# Redesigning a minibinder against bacterial ribosomal protein uL10, step by step

The target is large ribosomal subunit protein uL10 from Bacteria.

Target sequence: MALSKNQKKEVLEKVAGVADTAKSVVFVNFHGLTVANSTELRRQLRSSGVQYTVAKKTLTKKAFSEKGFEGTMPELLGELAIASSEDLIAPAREVRNFEKKFEGKLSILGGVFDGKFMSKAEMTEIAMIPSEHTLRGMFVNLINSPIQRFVIALDQISKTKNS

Starting binder sequence: GRVLIVARDENGKYYVFDLEPSEENPNIYELWWLQEDGLAMLPEPRDEEKAVETAKEEIREAGYTVLSEEEAEKILNQ

The predicted pose of the binder on its target:
Amino acid sequence: MALSKNQKKEVLEKVAGVADTAKSVVFVNFHGLTVANSTELRRQLRSSGVQYTVAKKTLTKKAFSEKGFEGTMPELLGELAIASSEDLIAPAREVRNFEKKFEGKLSILGGVFDGKFMSKAEMTEIAMIPSEHTLRGMFVNLINSPIQRFVIALDQISKTKNS
Amino acid sequence: GRVLIVARDENGKYYVFDLEPSEENPNIYELWWLQEDGLAMLPEPRDEEKAVETAKEEIREAGYTVLSEEEAEKILNQ
């Protein structure tokens, strides 16, 4: 029994669905990540509601460039995976925790946050966003930051549901 | 080339790992195990024999028992 091309193709095509529906996407370089560490990562992301899938760089570039996101797509280096969720912060937070745990064998390349491409630095800042309660206290200091975009995104979602 | 490595977990369930060179990065081998939506990359450039050896060690360190080539062929031909 050989692994079929269809099974690999199925995994790699998930990126198209992510580009269509995800509110938050983290592009992840997992170069050097062991089998054991990958298993732990996937389990934790799954339990947190974060979808994690391996993606081809060429297909990812095509799928995300066709979506009309604002900004510039980050450079996709190494071996690519995509972490995504309907939760705007969970992908960044969970991946950042493992980036620290695995001592650089897993790294954030950037991502998409509510329709705009984010650099590595911007996505790392999103990963540090505290609870919703703490975020309200920080609102007055959110000038030209990814946190400000998160607050705007939450407000836009509320207006969409009411219209 | 493509190399298949068969392993079993402690409950006797078999897993098939598919080792092949990366088309996107010629210095890397890809190790796929689709039963878990898994992929690992072997980060240093190696010839195929070194890539197979490294992959088997990674699989063993993850808690699997790697089958011999003869045992693997029996499983793959079932």

Everything said here about structure and binding comes from computational prediction; nothing has been measured.

## Step 1: E24→D with D37→Y

The starting design is the first template, and these two loop changes are made to it together. The pair is predicted to bind more weakly, so the template stays as it was. In the template, the binder's D37 forms a salt bridge with the target's K14, and its backbone hydrogen-bonds to the target's R42. E24 has only slight contact with the target's K56 and K57. With both changes in place, the model finds no reliable placement for the binder. Tyrosine cannot replace the lost negative charge opposite K14, which may be part of the cost, but the pair does not show which change matters more.

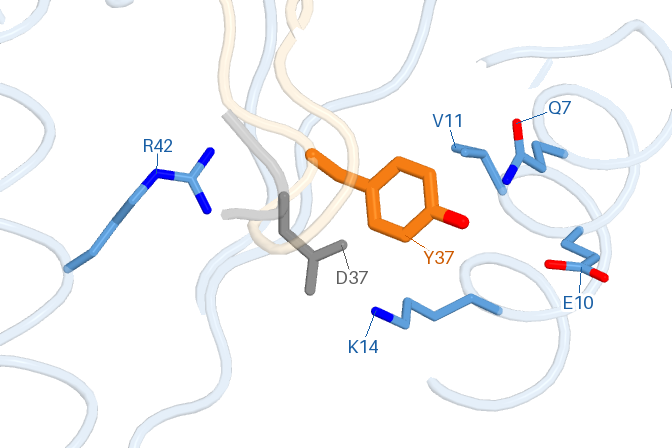
Close-up of D37→Y, with the old side chain in gray, the new one in orange and the target's Q7, E10, V11, K14 and R42 in blue. In every panel, a dashed line is a polar contact in that particular model; some don't hold up in repeat predictions, and the text doesn't count them.

## Step 2: W32→M

This change underperforms the template in silico and is not kept. W32 sits on the binder's third strand, where its large aromatic side chain lies against the target's K8, L12 and V54. Methionine is also nonpolar, but it has no ring, and the modelled complex loses its defined arrangement. A likely reason is that methionine covers less of this mixed surface, where two nonpolar residues sit beside a lysine.

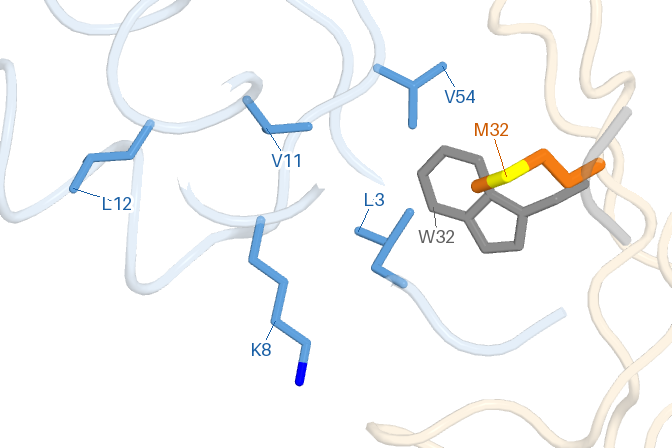
Close-up of W32→M, with the target's L3, K8, V11, L12 and V54.

## Step 3: V16→I with P26→E

Predicted binding is essentially unchanged by this pair, and the template is kept. V16, on the second strand, touches the target's L3; isoleucine in its place touches the target's M1 instead. P26 is in a loop without steady target contact, and glutamate there finds none either. Elsewhere, the binder's E36 gains a salt bridge with the target's R43, while its L76 loses contact with M1. Isoleucine is only slightly larger than valine and just as nonpolar, which probably explains why one contact can be traded for another so cheaply.

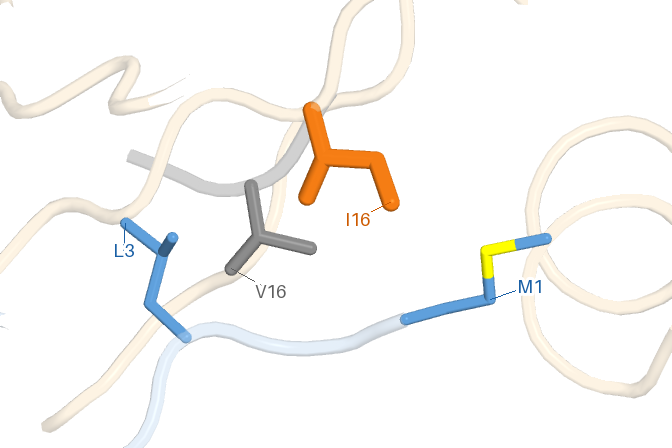
Close-up of V16→I, with the target's M1 and L3.

## Step 4: Q35→D

The change is expected to hurt binding, and the template stands. Q35 is in the loop after the third strand and has no steady contact with the target. Aspartate adds a negative charge there, and the model no longer settles on a clear pose. Since the original glutamine was doing nothing visible at the interface, the contacts do not explain the loss.

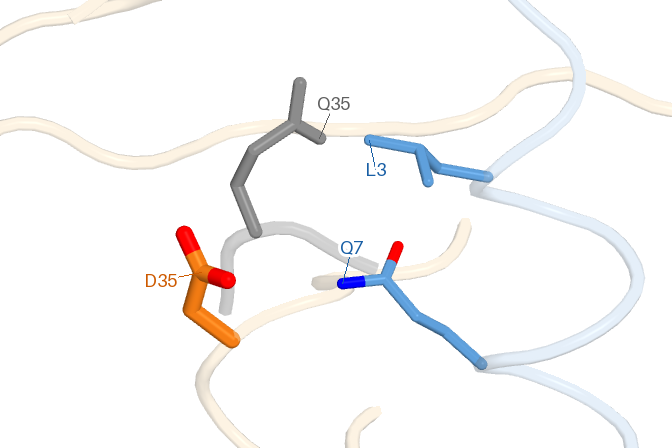
Close-up of Q35→D, with the target's L3 and Q7.

## Step 5: D18→T

Predicted binding is weaker with threonine, so D18 remains in the template. This second-strand aspartate forms a salt bridge with the target's K8 and also rests against K8 and L3. Threonine is polar but uncharged, and no dependable interface is predicted with it. The simplest inference is that K8 needs a negative partner here, even with the binder's E20 also paired to it.

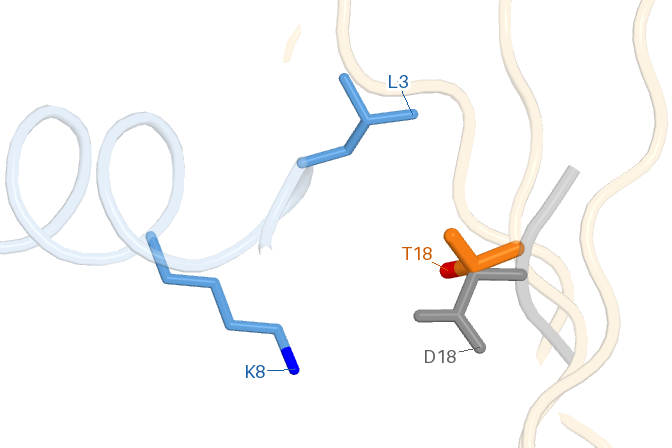
Close-up of D18→T, with the target's L3 and K8.

## Step 6: A62→F

Phenylalanine at this position is expected to reduce affinity, and the change is dropped. A62 is on the binder's first helix, lying against the target's V35 and A36. The new side chain is nonpolar too, but far larger, and the predicted complex becomes ill-defined. Bulk is the probable problem: alanine's small side chain suits a place where the binder's helix runs close to the target.

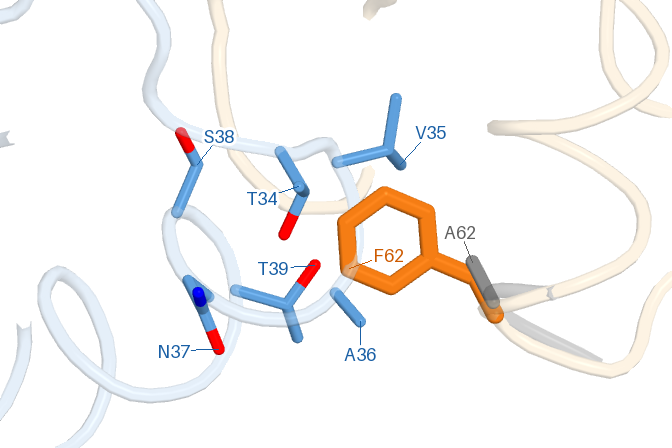
Close-up of A62→F, laid onto the earlier design's pose, with the target's T34, V35, A36, N37, S38 and T39.

## Step 7: E24→L with A62→F

This pair also underperforms the template in silico, and neither change is carried forward. Leucine at 24 removes a negative charge near the target's K56 and K57, although E24 has only slight contact with them in this template. Phenylalanine at 62 again replaces the alanine beside the target's V35 and A36. No trustworthy pose results. Because A62→F was already unfavorable alone, it may account for much of this loss, and the effect of E24→L cannot be separated out.

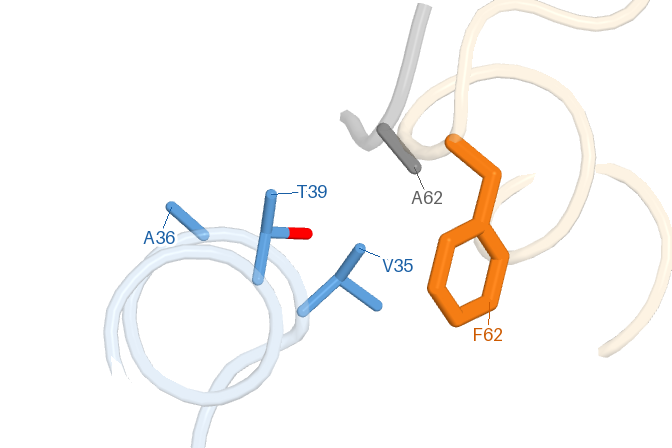
Close-up of A62→F in this pair, with the target's V35, A36 and T39.

## Step 8: L39→R

Arginine here is predicted to bind more weakly, and L39 stays in the template. L39 begins the binder's fourth strand and lies against the target's F30 and V54, both nonpolar. The change puts a long, positively charged side chain in their company, and the modelled interface loses its definition. Placing a charge against nonpolar neighbors is the likely cost.

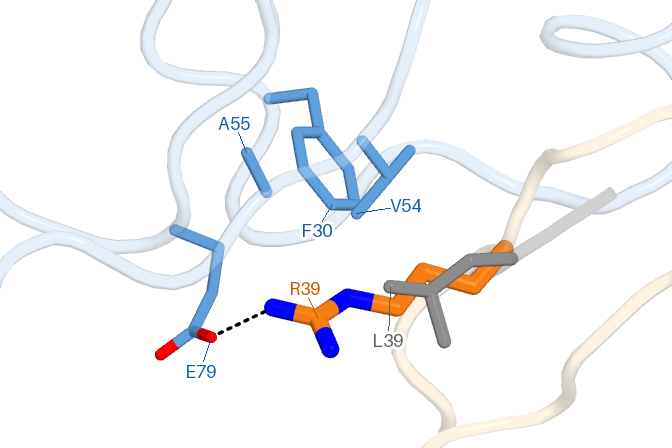
Close-up of L39→R, with the target's F30, V54, A55 and E79.

## Step 9: A62→T

The predicted outcome is again weaker binding, and the template keeps its alanine. Threonine is much smaller than phenylalanine, but it is still larger than alanine and adds a polar group facing the target's V35 and A36. The model cannot place this variant with confidence. Together with the phenylalanine result, this suggests that there is little spare room at position 62.

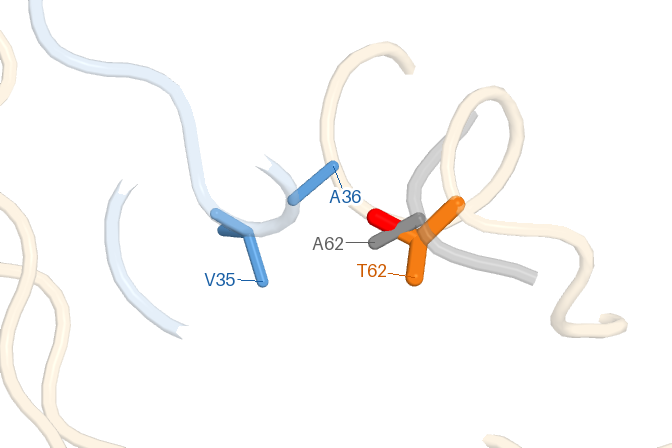
Close-up of A62→T, with the target's V35 and A36.

## Step 10: E58→F

This change is expected to hurt, and it is not kept. E58, on the first helix, does two things at the target's V35: its side chain hydrogen-bonds to that residue's backbone and also rests against it. Phenylalanine could offer nonpolar contact but cannot form the hydrogen bond, and the predicted pose is no longer clear. The loss of that bond is a reasonable explanation.

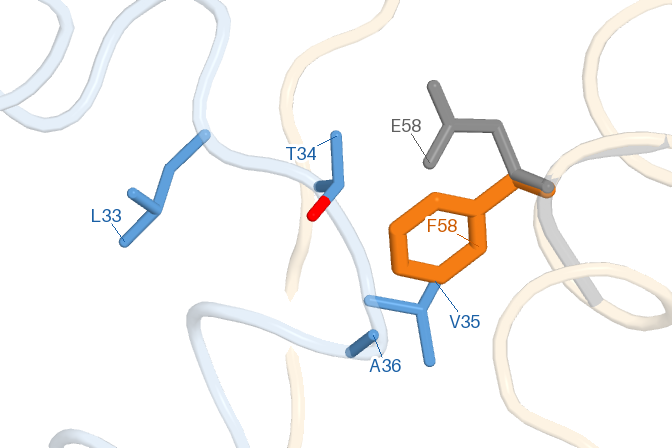
Close-up of E58→F, laid onto the earlier design's pose, with the target's L33, T34, V35 and A36.

## Step 11: L39→P

Proline at this position is predicted to bind more tightly, so L39→P enters the template. The residue keeps its contact with the target's V54 and gives up F30, while its backbone now hydrogen-bonds to the target's R42. Nearby contacts shift as well. V16 moves from the target's L3 to A2, W32 gains L3, and the backbone of E36 hydrogen-bonds to K14, while D18 loses L3 and L34 loses Q7. Proline stays nonpolar, which suits V54, and the added hydrogen bond may supply the gain.

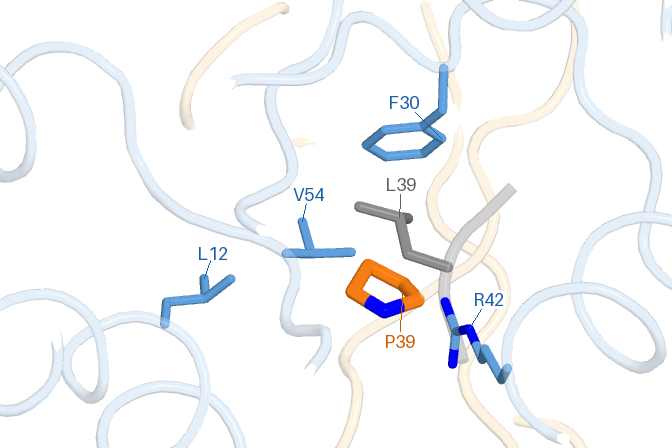
Close-up of L39→P, with the target's L12, F30, R42 and V54.

## Step 12: D37→Y

Tried alone on the P39 template, this change makes predicted binding far weaker, and D37 is retained. In this template D37 rests against the target's R42 and shares a backbone-to-backbone hydrogen bond with V54. With tyrosine, no dependable pose is found. A negative charge beside R42 is lost, but the hydrogen bond did not depend on the aspartate side chain, so the contacts give no full account of so large a drop.

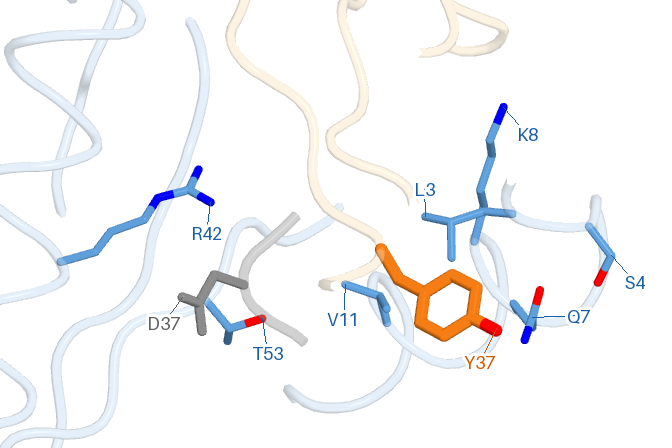
Close-up of D37→Y, laid onto the earlier design's pose, with the target's L3, S4, Q7, K8, V11, R42 and T53.

## Step 13: W32→V

Valine in place of W32 is predicted to be far worse than the template, which is left unchanged. The tryptophan now lies against the target's L3, K8, V11 and L12, a broad and mostly nonpolar patch. Valine is nonpolar but much smaller, and the model gives no clear complex. As with methionine, the probable cause is the loss of a large aromatic surface.

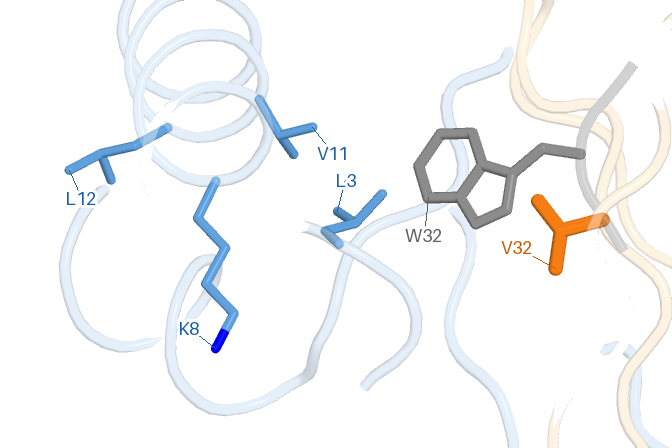
Close-up of W32→V, with the target's L3, K8, V11 and L12.

## Step 14: V16→E with A62→K

This pair is expected to reduce affinity severely, and neither change is kept. V16 touches the target's M1 and A2, while A62 sits against V35 and A36. Both changes place a long, charged side chain next to nonpolar target residues, and the interface is no longer predicted with any certainty. That mismatch is a plausible cause, though the two contributions cannot be divided.

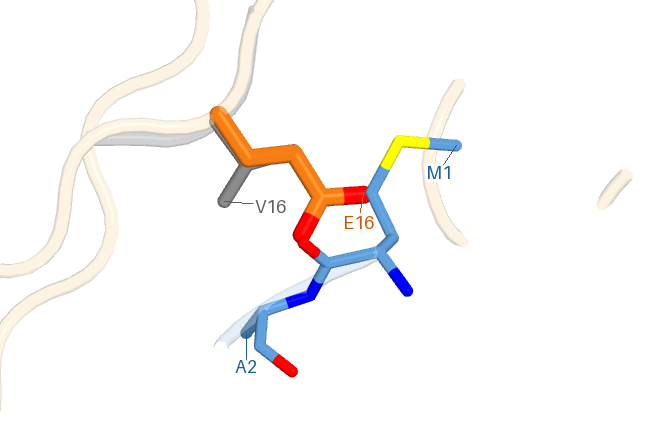
Close-up of V16→E, laid onto the earlier design's pose, with the target's M1 and A2.

## Step 15: E24→A with E36→K

The pair falls far below the template in silico, and both glutamates stay. E24 now rests against the target's K56, and its side chain hydrogen-bonds to the backbone of K57; alanine can do little of either. E36 reaches the target's K14 through its own backbone, and lysine brings a positive charge close to another lysine. No firm pose is predicted. Losing negative charge on a lysine-rich surface probably hurts, but the pair does not say which position matters more.

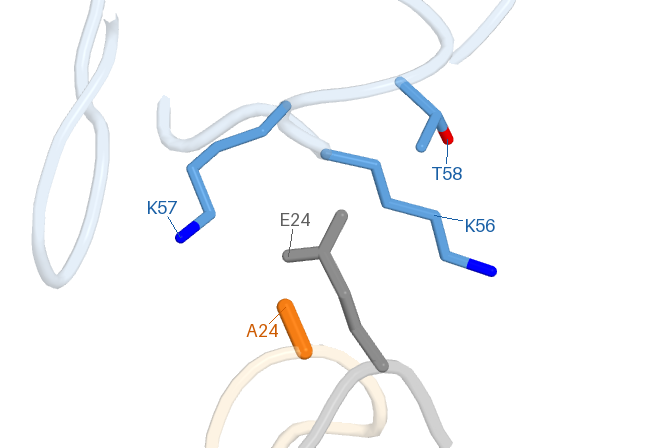
Close-up of E24→A, with the target's K56, K57 and T58.

## Step 16: D37→Y with E44→Y

Together these changes are predicted to bind far more tightly, and both join the template. Y37 lies against the target's R43 and R46, its side chain hydrogen-bonds to R43, and its backbone hydrogen-bonds to R42. Y44, on the fourth strand, only grazes the target's V35, where E44 had no steady contact. Elsewhere, E23 gains a salt bridge with K5, L34 regains L3, and P39 trades V54 for V11; E36 loses K14 and M41 loses E79.

Tyrosine combines an aromatic ring with a polar group, which plausibly suits a cluster of arginines. Yet D37→Y alone fared far worse on the previous template, and Y44's slight contact does not explain why the pair succeeds.

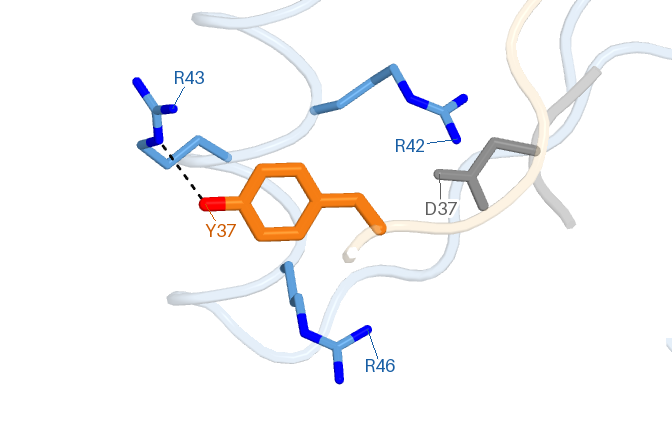
Close-up of D37→Y, with the old binder laid onto the new pose and the target's R42, R43 and R46.

## Step 17: E24→D

This single change is predicted to weaken binding greatly, so E24 stays. The glutamate rests against the target's K56. Aspartate keeps the negative charge on a shorter side chain, and the model loses a clear arrangement. Reach is the likely issue: charge alone does not seem to be enough here.

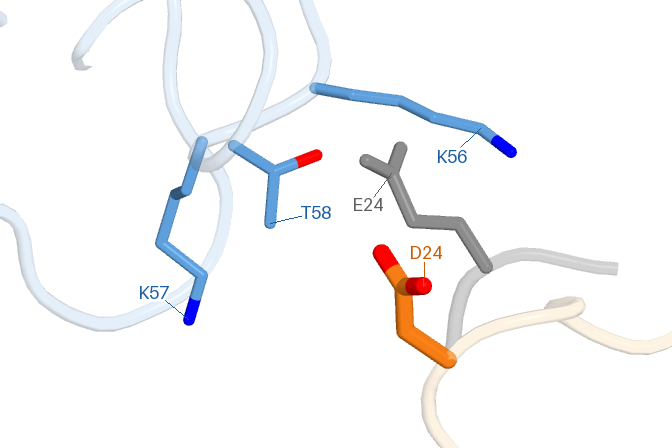
Close-up of E24→D, with the target's K56, K57 and T58.

## Step 18: Q35→D

On the current template this change outperforms in silico, and D35 is carried forward. Q35 had only slight contact with the target's T39 and R42, whereas D35 forms a salt bridge with R42. W33 also gains S38, and Y37 gains T39 while losing R46. P39 gives up its backbone hydrogen bond to R42, and M41 loses F30. Opposite charges pairing is the natural explanation. The same change hurt the starting design, so its benefit appears to depend on the changes made since, at 37, 39 and 44.

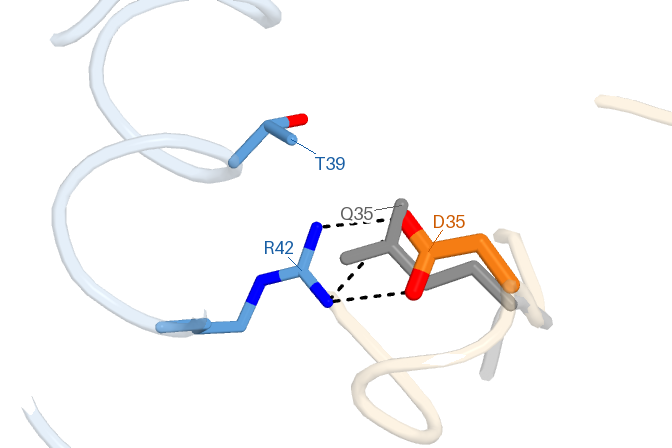
Close-up of Q35→D, with the target's T39 and R42.

## The final design

The best design overall carries four changes from the start: Q35→D, D37→Y, L39→P and E44→Y. It is predicted to bind far more tightly than the starting design, with a confidently modelled interface.

Final binder sequence: GRVLIVARDENGKYYVFDLEPSEENPNIYELWWLDEYGPAMLPYPRDEEKAVETAKEEIREAGYTVLSEEEAEKILNQ

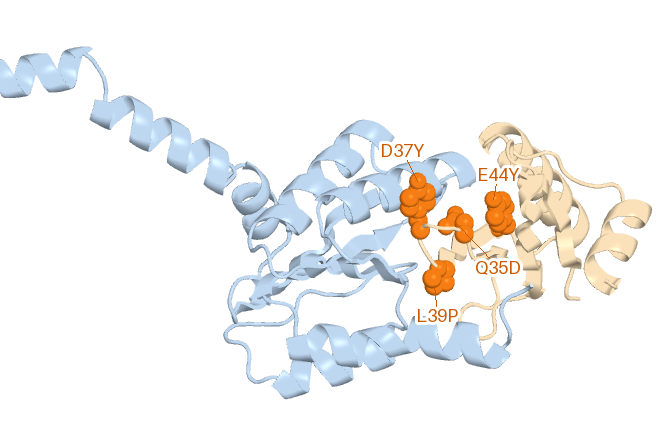
The whole final complex, with the target in pale blue, the binder in pale orange and the side chains that differ from the start as orange spheres.

## What this target wants from a binder

The predictions favor a large aromatic side chain at binder position 32, where W32 covers the target's L3, K8, V11, L12 and V54. Both smaller nonpolar replacements lost out. They also favor a small residue at 62, against the target's V35 and A36: phenylalanine and threonine each failed alone, and lysine failed as part of a pair. At 58, glutamate is preferred over phenylalanine, in keeping with its hydrogen bond to the backbone of V35.

The target's many basic residues call for well-placed acids. D18 pairs with K8, and threonine could not replace it. E24 pairs with K56, and even aspartate was a poor substitute. D35 pairs with R42, but aspartate there was favorable only on the later template.

Beside the target's R42 and R43, tyrosine at 37 is favored in company with Y44, not on its own in the earlier template; Y44 was never tested alone. At 39, proline is favored over leucine, and arginine is disfavored. Position 16 seems to tolerate a modest nonpolar swap, while glutamate there failed alongside another change.

What the predictions advise against is charge facing the target's nonpolar patches, extra bulk at 62, and the loss of acids that meet its lysines. They also suggest retesting a loop change after its surroundings have changed, since the same substitution at 35 or 37 could fail in one template and help in another.